The target is XoxI, from Streptomyces.

Target sequence: MATTTASLDLPQDPDRVWQLIGGFGSLPDWLPYIPESELSEGGRVRRLTNQDGSVIIERLQAFDHDARSYSYAIEQAPFPVTGYLSTLRVHAVPGSPHASRVEWSGTFTPAGVGDAEAEDLFHGIYTDGLAALEKTMGA

Starting antibody Fv, numbered sequentially along its heavy (H:) and light (L:) chains: VH: QVQLQESGAGLVKPSETLSLTCGVAGGSIYFAIFSWIRQPPGKGLEWIGEILGLRIKKYNPSLKSRVTISVDTSKSQFSLKLSSVTAADTAVYYCARMISQTPDDKWFEYWGQGTLVTVSS VL: DIQMTQSPSILSASVGDRVTITCRASQSISNYLAWYQQKPGKAPTLVIYDASTLQSGVPSRFSGTESGTEFTLTISSLQPDDFATYYCQQYYDTPWTFGQGTKLEIK

A model of the two together, with the target as the first chain:
């Protein structure tokens, strides 16, 4: 069992950030390298499609609007892990009502790779995604 | 449509380092496996190594001590360096992308056109 | 390393013939086998994956089968465009390895 977390502080309030990133189908709105996301099964499954036809399928595991978080698992992806569970969460910053901290974390069991290699893979995915979020928000 | 294009010096002296770059256009570089594969003239194909998600690297054990694969995301490029070359390293070098829908999908769907590298004094 | 052994090394045939190329793995590899076609001066192109599934755009005259550690590529009625060198590749375990190739020549 391996785990990794990335975070980013933003100068926008939590509700504004959540409005952009809190929809399970919203990745194309803030991740330019994910051009399509199609929801199915009542919004519980997202199909992420690249222009070259490569596909990642993810299933929503938990959604909490009041906590500004959701968790999801992989159903189909090329990554060398099993038991993948990830959480995206927007935190308020105490004393700073116009600031947020976005946290993207995952737990997973490496398959055919070491713990450190799997952790570095997802840490990079999360940090690259959070950098794209920062750019999209205009910071 | 994914397009791959190899570039680099076509002639390398023995004991020096072979260095190639693969430019990637028309697809995501974040969720794919990119490989270097070589083919000596008139012979079969040899997998050199791969990079997954810009981070996880695996190398053929027969070459591991001499090979480095790296990536430059700002240019959508990945690179091969093979040190201490001999005439046995003369080959056409291909970059290739594994289309991978699952961890078990490890075939090469997209190939560059290949570039010949000759090791000669 | 998993060794892939192809036979024959060279196969001479005429347009319209049914041809079979064999690839044998040195151990069990499940169905993790691909077949590639390569024409002179060109990169390989994928024909079959998962031992028997045709890549999109590949004519139905191509088929693949497996029995234990032996895998076959069959072309049911050879066309002029099919004269090339064919390679198998296993993707069961690293290093990914290829067969040494079968050159299919016009008789």
């Amino acid at each position: 069992m391996a785990t990794t977390t990335a975070s980013l502080d933003l100068p926008q309030d939590p509700d504004r950030v959540w409005q952009l990133i809190g929809g399970f189908g919203s990745l194309p709105d803030w991740l330019p390298y994910i051009p399509e996301s199609e929801l199915s099964e009542g919004g519980r499954v997202r199909r992420l499609t690249n222009q070259d036809g490569s596909v990642i399928i993810e299933r929503l595991q938990a959604f909490d609007h009041d906590a500004r978080s959701y968790s999801y698992a992989i159903e189909q992806a090329p990554f060398p892990v099993t038991g993948y569970l990830s959480t995206l969460r927007v935190h308020a910053v105490p004393g700073s009502p116009h600031a947020s901290r976005v946290e993207w974390s995952g737990t997973f069991t490496p398959a055919g790779v070491g713990d450190a290699e799997a952790e570095d893979l997802f840490h990079g995915i999360y940090t690259d995604g959070l950098a794209a979020l920062e750019k999209t928000m205009g910071a | 449509q994914v397009q791959l294009q190899e570039s680099g010096a076509g002639l390398v002296k023995p004991s020096e380092t072979l260095s190639l770059t693969c430019g990637v256009a028309g697809g995501s570089i974040y969720f794919a496996i990119f490989s270097w594969i070589r083919q000596p003239p008139g012979k079969g194909l040899e997998w050199i190594g791969e990079i997954l998600g810009l981070r996880i690297k695996k190398y053929n054990p027969s070459l591991k001590s001499r090979v480095t694969i790296s990536v430059d995301t700002s240019k959508s490029q990945f690179s091969l360096k093979l040190s201490s070359v001999t005439a046995a390293d003369t080959a056409v070098y291909y970059c290739a992308r594994m289309i991978s829908q699952t961890p078990d999908d490890k075939w090469f769907e997209y190939w560059g056109q290949g570039t010949l590298v000759t090791v000669s004094s | 390393d998993i060794q892939m052994t192809q036979s024959p090394s060279i196969l001479s045939a005429s347009v319209g013939d049914r041809v079979t190329i064999t690839c044998r793995a040195s151990q069990s590899i499940s169905n993790y086998l691909a077949w590639y076609q390569q024409k002179p001066g060109k990169a390989p192109t994928l024909v079959i994956y998962d031992a028997s599934t045709l890549q999109s755009g590949v004519p139905s005259r191509f088929s693949g089968t497996e029995s234990g550690t032996e895998f076959t590529l069959t072309i049911s009625s050879l066309q002029p465009d099919d004269f090339a060198t064919y390679y198998c590749q296993q993707y069961y375990d690293t290093p990914w390895t290829f067969g040494q190739g079968t050159k299919l020549e016009i008789k």

All structures and binding outcomes here are computed predictions, not experimental measurements.

## Variant 1: H:G27→R

H:G27, in CDR-H1, only grazes target N50 and D52. Replacing it with arginine lowers predicted affinity, so the starting sequence remains the working design. The arginine cannot be placed with confidence, and contacts therefore do not explain the loss. The loop may need glycine's small size or backbone freedom.

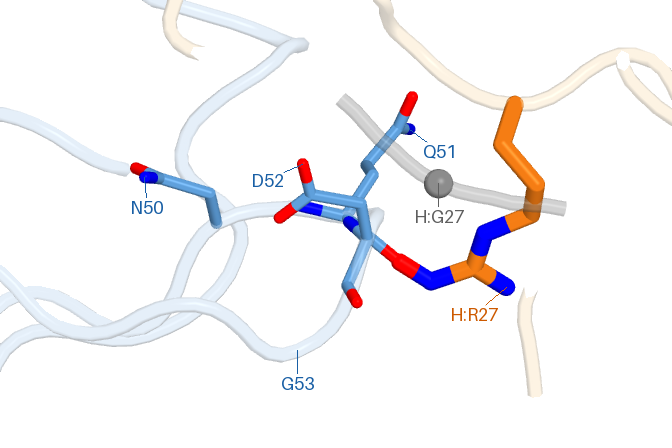
H:G27→R near target N50, Q51, D52 and G53, with the old residue gray, the new one orange and the target blue. Here and below, any dashes link polar atoms that lie close in one sampled model; the description keeps to bonds found in a majority of the models.

## Variant 2: H:R97→H

H:R97, in CDR-H3, lies against target D52 and forms a salt bridge with it. With histidine here, the modelled interaction is essentially unaffected, and arginine stays. Histidine still touches D52 and hydrogen-bonds to it, suggesting that a full positive charge is unnecessary.

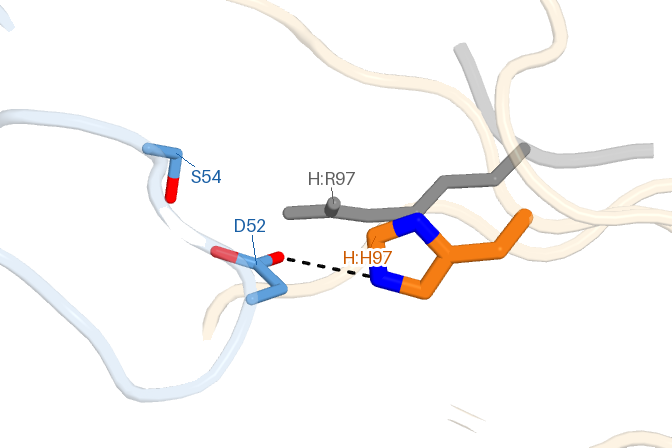
H:R97→H beside target D52 and S54.

## Variant 3: H:I56→L

H:I56, in CDR-H2, meets a hydrophobic patch formed by target P80, V113 and L121. Leucine produces tighter predicted binding and enters the working design. It keeps these contacts and adds target E117, although H:L52 loses target P80 and H:R55 loses target L121. Branching farther from the backbone may let leucine span the patch more comfortably.

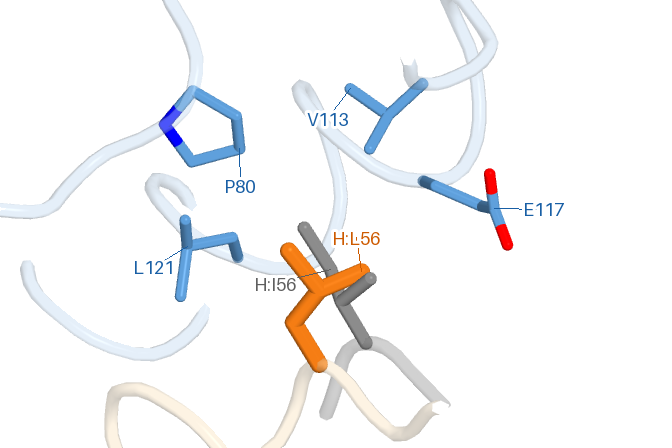
H:I56→L among target P80, V113, E117 and L121.

## Variant 4: H:Y30→H

H:Y30, in CDR-H1, rests against target Y33. The model suggests that histidine enhances recognition of the target, and the substitution is carried forward. Histidine touches the same residue, so no new contact accounts for the gain. Its smaller polar ring may simply fit better beside the target's tyrosine.

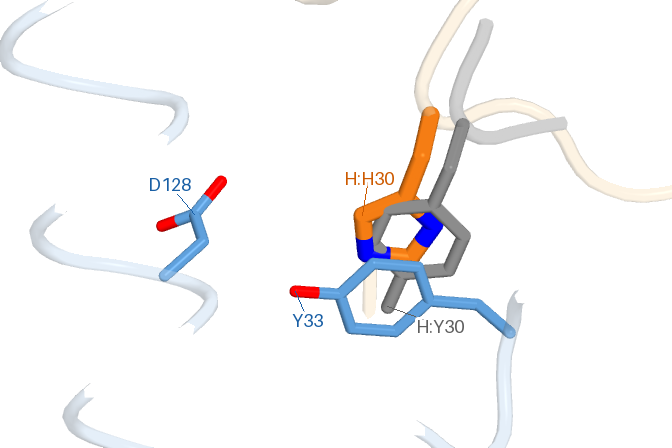
H:Y30→H with target Y33 and D128.

## Variant 5: H:R55→V

H:R55, in CDR-H2, lies over G124 in a target helix and forms a salt bridge with target D128. The prediction for valine is a large loss in affinity, and it is not kept. Valine contacts target D120 and L121 but cannot pair with D128, a likely cause of the loss even though H:H30 now hydrogen-bonds to that aspartate. Elsewhere, H:L56 leaves target V113, and the hydrogen bonds from H:S28 to target N50 and H:Q101 to target V55 disappear.

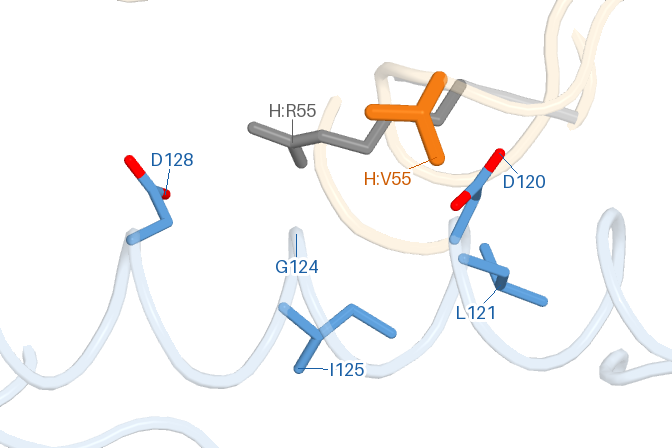
H:R55→V alongside target D120, L121, G124 and D128.

## Variant 6: H:R55→S

Small, polar serine replaces the same arginine, which contacts target G124 and D128. This sharply lowers predicted affinity, leaving the working design unchanged. Serine only brushes target D120 and L121, and added packing between H:R97 and target D52 does not compensate. Polarity alone appears to be no substitute for arginine's reach and charge.

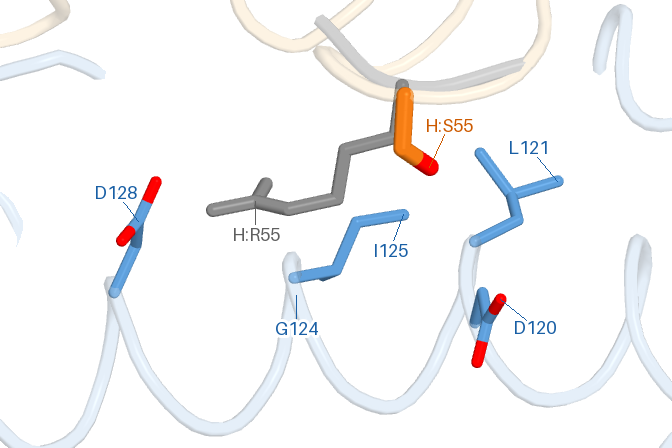
H:R55→S alongside target D120, L121, G124 and D128.

## Variant 7: H:I33→T

H:I33 sits in CDR-H1 and makes no persistent contact with the target. With threonine here, the interaction is predicted to be favoured, and the substitution joins the working design. Threonine also lacks a stable target contact, so the interface offers no direct explanation. A smaller, more polar side chain might help position the neighbouring binding loops.

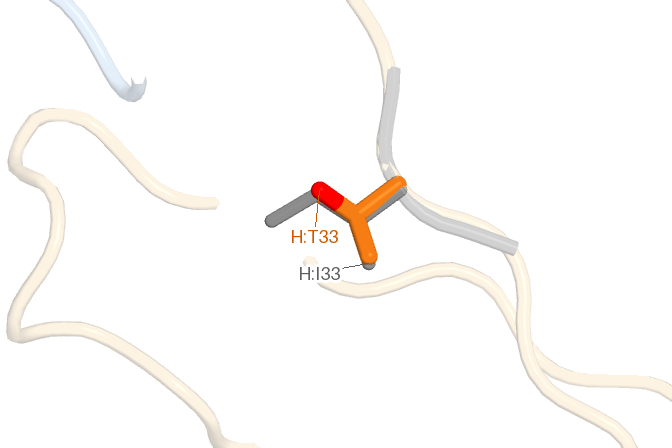
H:I33→T, with no target residue near enough to be drawn.

## Variant 8: H:F31→W

H:F31, in CDR-H1, nestles among the hydrophobic target residues Y33, I34, I56, F79 and I125. Tryptophan leaves computed binding about the same and is not adopted. It hydrogen-bonds to the backbone of target Y33 and lies against target L48, T49, N50, S54, V55 and I56. These new contacts plausibly offset its departure from most of the original cluster.

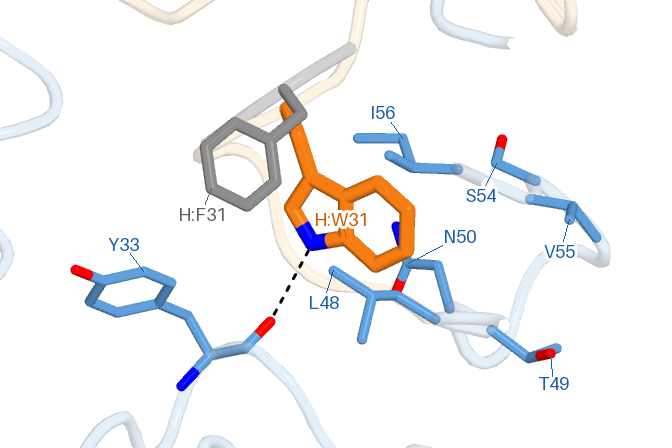
H:F31→W with target Y33, L48, T49, N50, S54, V55 and I56.

## Variant 9: H:L54→Y

H:L54, in CDR-H2, makes only glancing contact with target D128. The model suggests that tyrosine strongly hinders recognition, so leucine stays. Tyrosine presses against D128 and hydrogen-bonds to it, but H:S28 loses its backbone hydrogen bond to target N50, and H:L52 leaves target P78. Accommodating the larger ring may shift the binder at the expense of existing contacts.

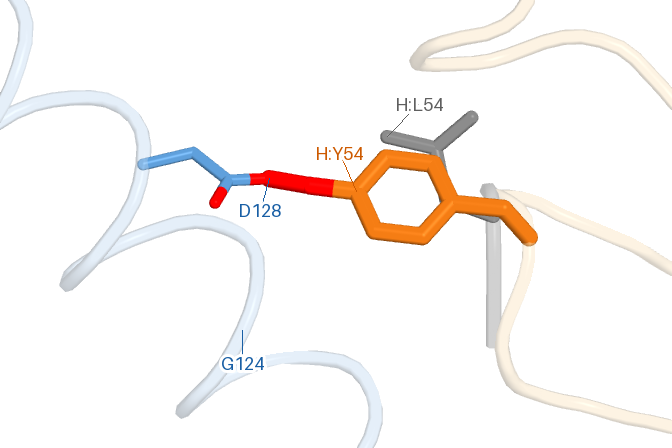
H:L54→Y near target G124 and D128.

## Variant 10: H:F31→I

Isoleucine replaces the ring of H:F31, which contacts target Y33, I34, I56, F79 and I125. The expected result is a large loss in affinity, and phenylalanine is retained. Isoleucine reaches only target N50 and I56. H:L52 loses target P78, while H:R55 gains target D120. Hydrophobicity alone seems insufficient at a site that probably needs a broad aromatic surface.

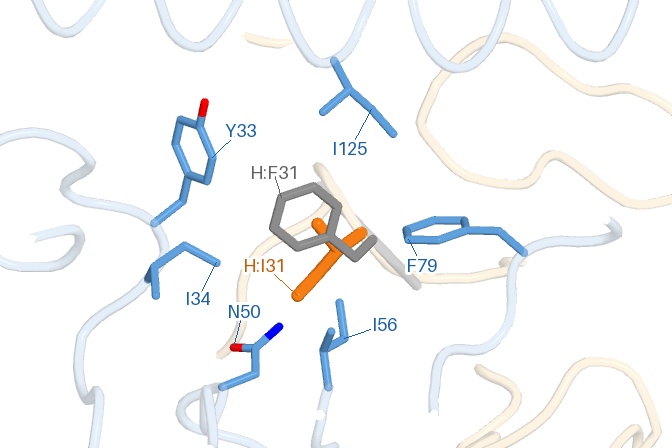
H:F31→I among target Y33, I34, N50, I56, F79 and I125.

## Variant 11: H:S100→D

H:S100, in CDR-H3, lightly touches P78 in a target loop. Aspartate lowers predicted affinity and is not carried forward. It makes fuller contact with P78, but a carboxylate beside a nonpolar ring probably pays for shedding water without gaining a charged partner.

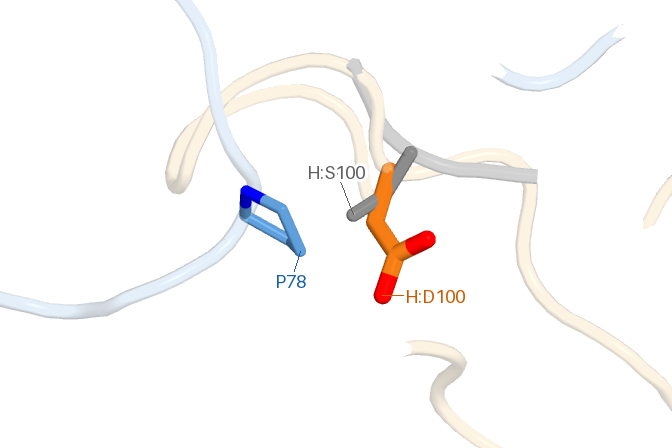
H:S100→D beside target P78.

## Variant 12: H:R97→S

In the working design, H:R97 touches target D52, forms a salt bridge with it and hydrogen-bonds to target S54. With serine, the predicted interaction is largely unaffected, and the working design stands. Serine makes no lasting target contact, and H:L52 loses target F79. However, H:S28 and H:Y110 gain hydrogen bonds to the target backbone at Y33 and D52, respectively. These may compensate, or the salt bridge may contribute little overall.

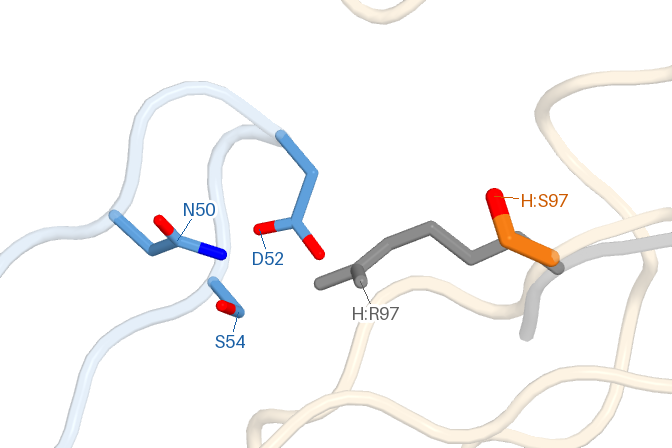
H:R97→S near target N50, D52 and S54.

## Variant 13: H:S100→W

Tryptophan replaces H:S100, whose contact with target P78 is marginal. The substitution produces much weaker predicted binding and is discarded. The indole spreads over target S54, V55, I56, P78 and F79 and hydrogen-bonds to the V55 backbone. Meanwhile, H:Q101 loses its own bond to that backbone, H:S28 its bond to target N50, and H:L52 its contact with target P78. The added bulk appears to displace more valuable interactions than it supplies.

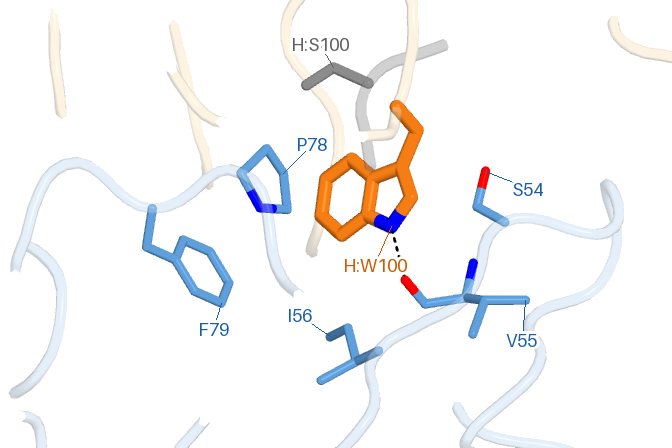
H:S100→W with target S54, V55, I56, P78 and F79.

## Variant 14: H:L56→V

H:L56, which contacts target P80, V113 and E117, is shortened to valine. The model suggests that this greatly hinders recognition, and leucine remains. Valine touches target E117 and L121 but misses P80 and V113. H:L52 loses target P78 and F79, and H:S28 its bond to target N50, although H:R55 gains target L121. Valine is probably too short for the patch that both leucine and isoleucine reach.

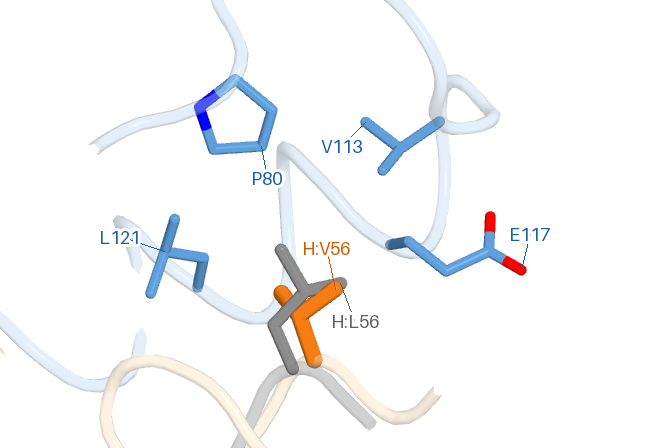
H:L56→V among target P80, V113, E117 and L121.

## Variant 15: H:R55→K

Lysine preserves the charge of H:R55, which covers target G124 and pairs with target D128. The prediction is a loss in affinity, milder than with valine or serine, and arginine is kept. Lysine settles against target L121 without forming the salt bridge. Engaging D128 thus seems to depend on arginine's length and guanidinium geometry as well as its charge.

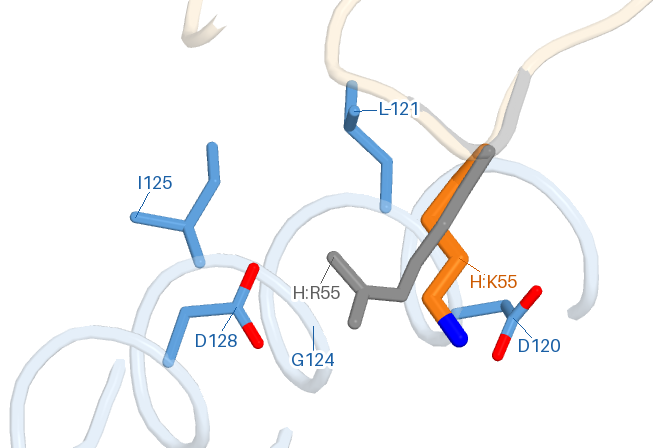
H:R55→K alongside target D120, L121, G124 and D128.

## Variant 16: H:H30→Y

H:H30, resting against target Y33, reverts to tyrosine, now with H:T33 present. This markedly lowers predicted affinity, so histidine stays. Tyrosine still touches target Y33, but H:S28 loses its backbone hydrogen bond to target N50, and H:L52 leaves target F79. Consistent with variant 4, the larger ring may seat the surrounding loops less well.

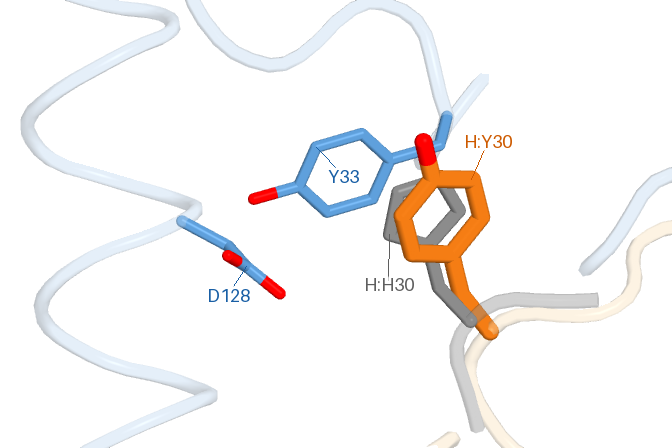
H:H30→Y with target Y33 and D128.

## Final design

The best design combines H:Y30→H, H:I33→T and H:I56→L. Its predicted binding is far better than that of the starting design, and its interface is modelled with confidence.

Final sequence: VH: QVQLQESGAGLVKPSETLSLTCGVAGGSIHFATFSWIRQPPGKGLEWIGEILGLRLKKYNPSLKSRVTISVDTSKSQFSLKLSSVTAADTAVYYCARMISQTPDDKWFEYWGQGTLVTVSS VL: DIQMTQSPSILSASVGDRVTITCRASQSISNYLAWYQQKPGKAPTLVIYDASTLQSGVPSRFSGTESGTEFTLTISSLQPDDFATYYCQQYYDTPWTFGQGTKLEIK

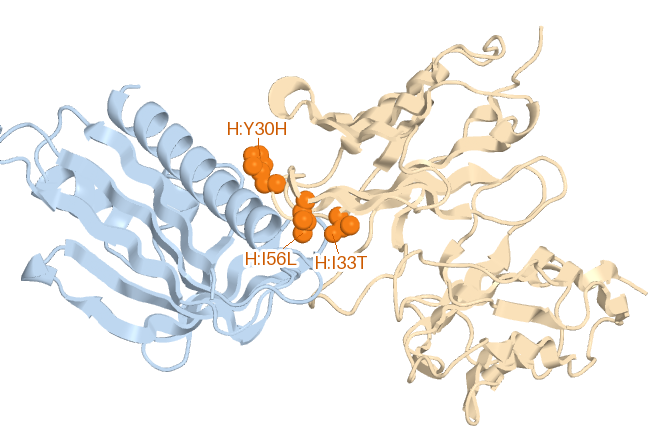
The final complex, with the target pale blue, the binder pale orange and the side chains from H:Y30→H, H:I33→T and H:I56→L as orange spheres.

## What XoxI wants from a binder

The predictions favour an interface carried by the heavy chain. H:31 needs an aromatic ring for the hydrophobic surface around target I56, H:55 an arginine to pair with target D128, and H:56 a leucine spanning target P80, V113 and E117. Histidine is preferred to tyrosine at H:30, and threonine to isoleucine at H:33, apparently through an indirect effect. H:97 tolerates histidine or serine despite the loss of its salt bridge.

The predictions disfavour shortening H:55 or H:56, removing the ring at H:31, and placing arginine at H:27, tyrosine at H:54, or aspartate or tryptophan at H:100. Large losses often coincide with disruption of the hydrogen bonds from H:S28 to target N50 and H:Q101 to target V55, or of H:L52 packing against target P78 and F79. Preserving these interactions is favoured over adding contacts with bulkier side chains.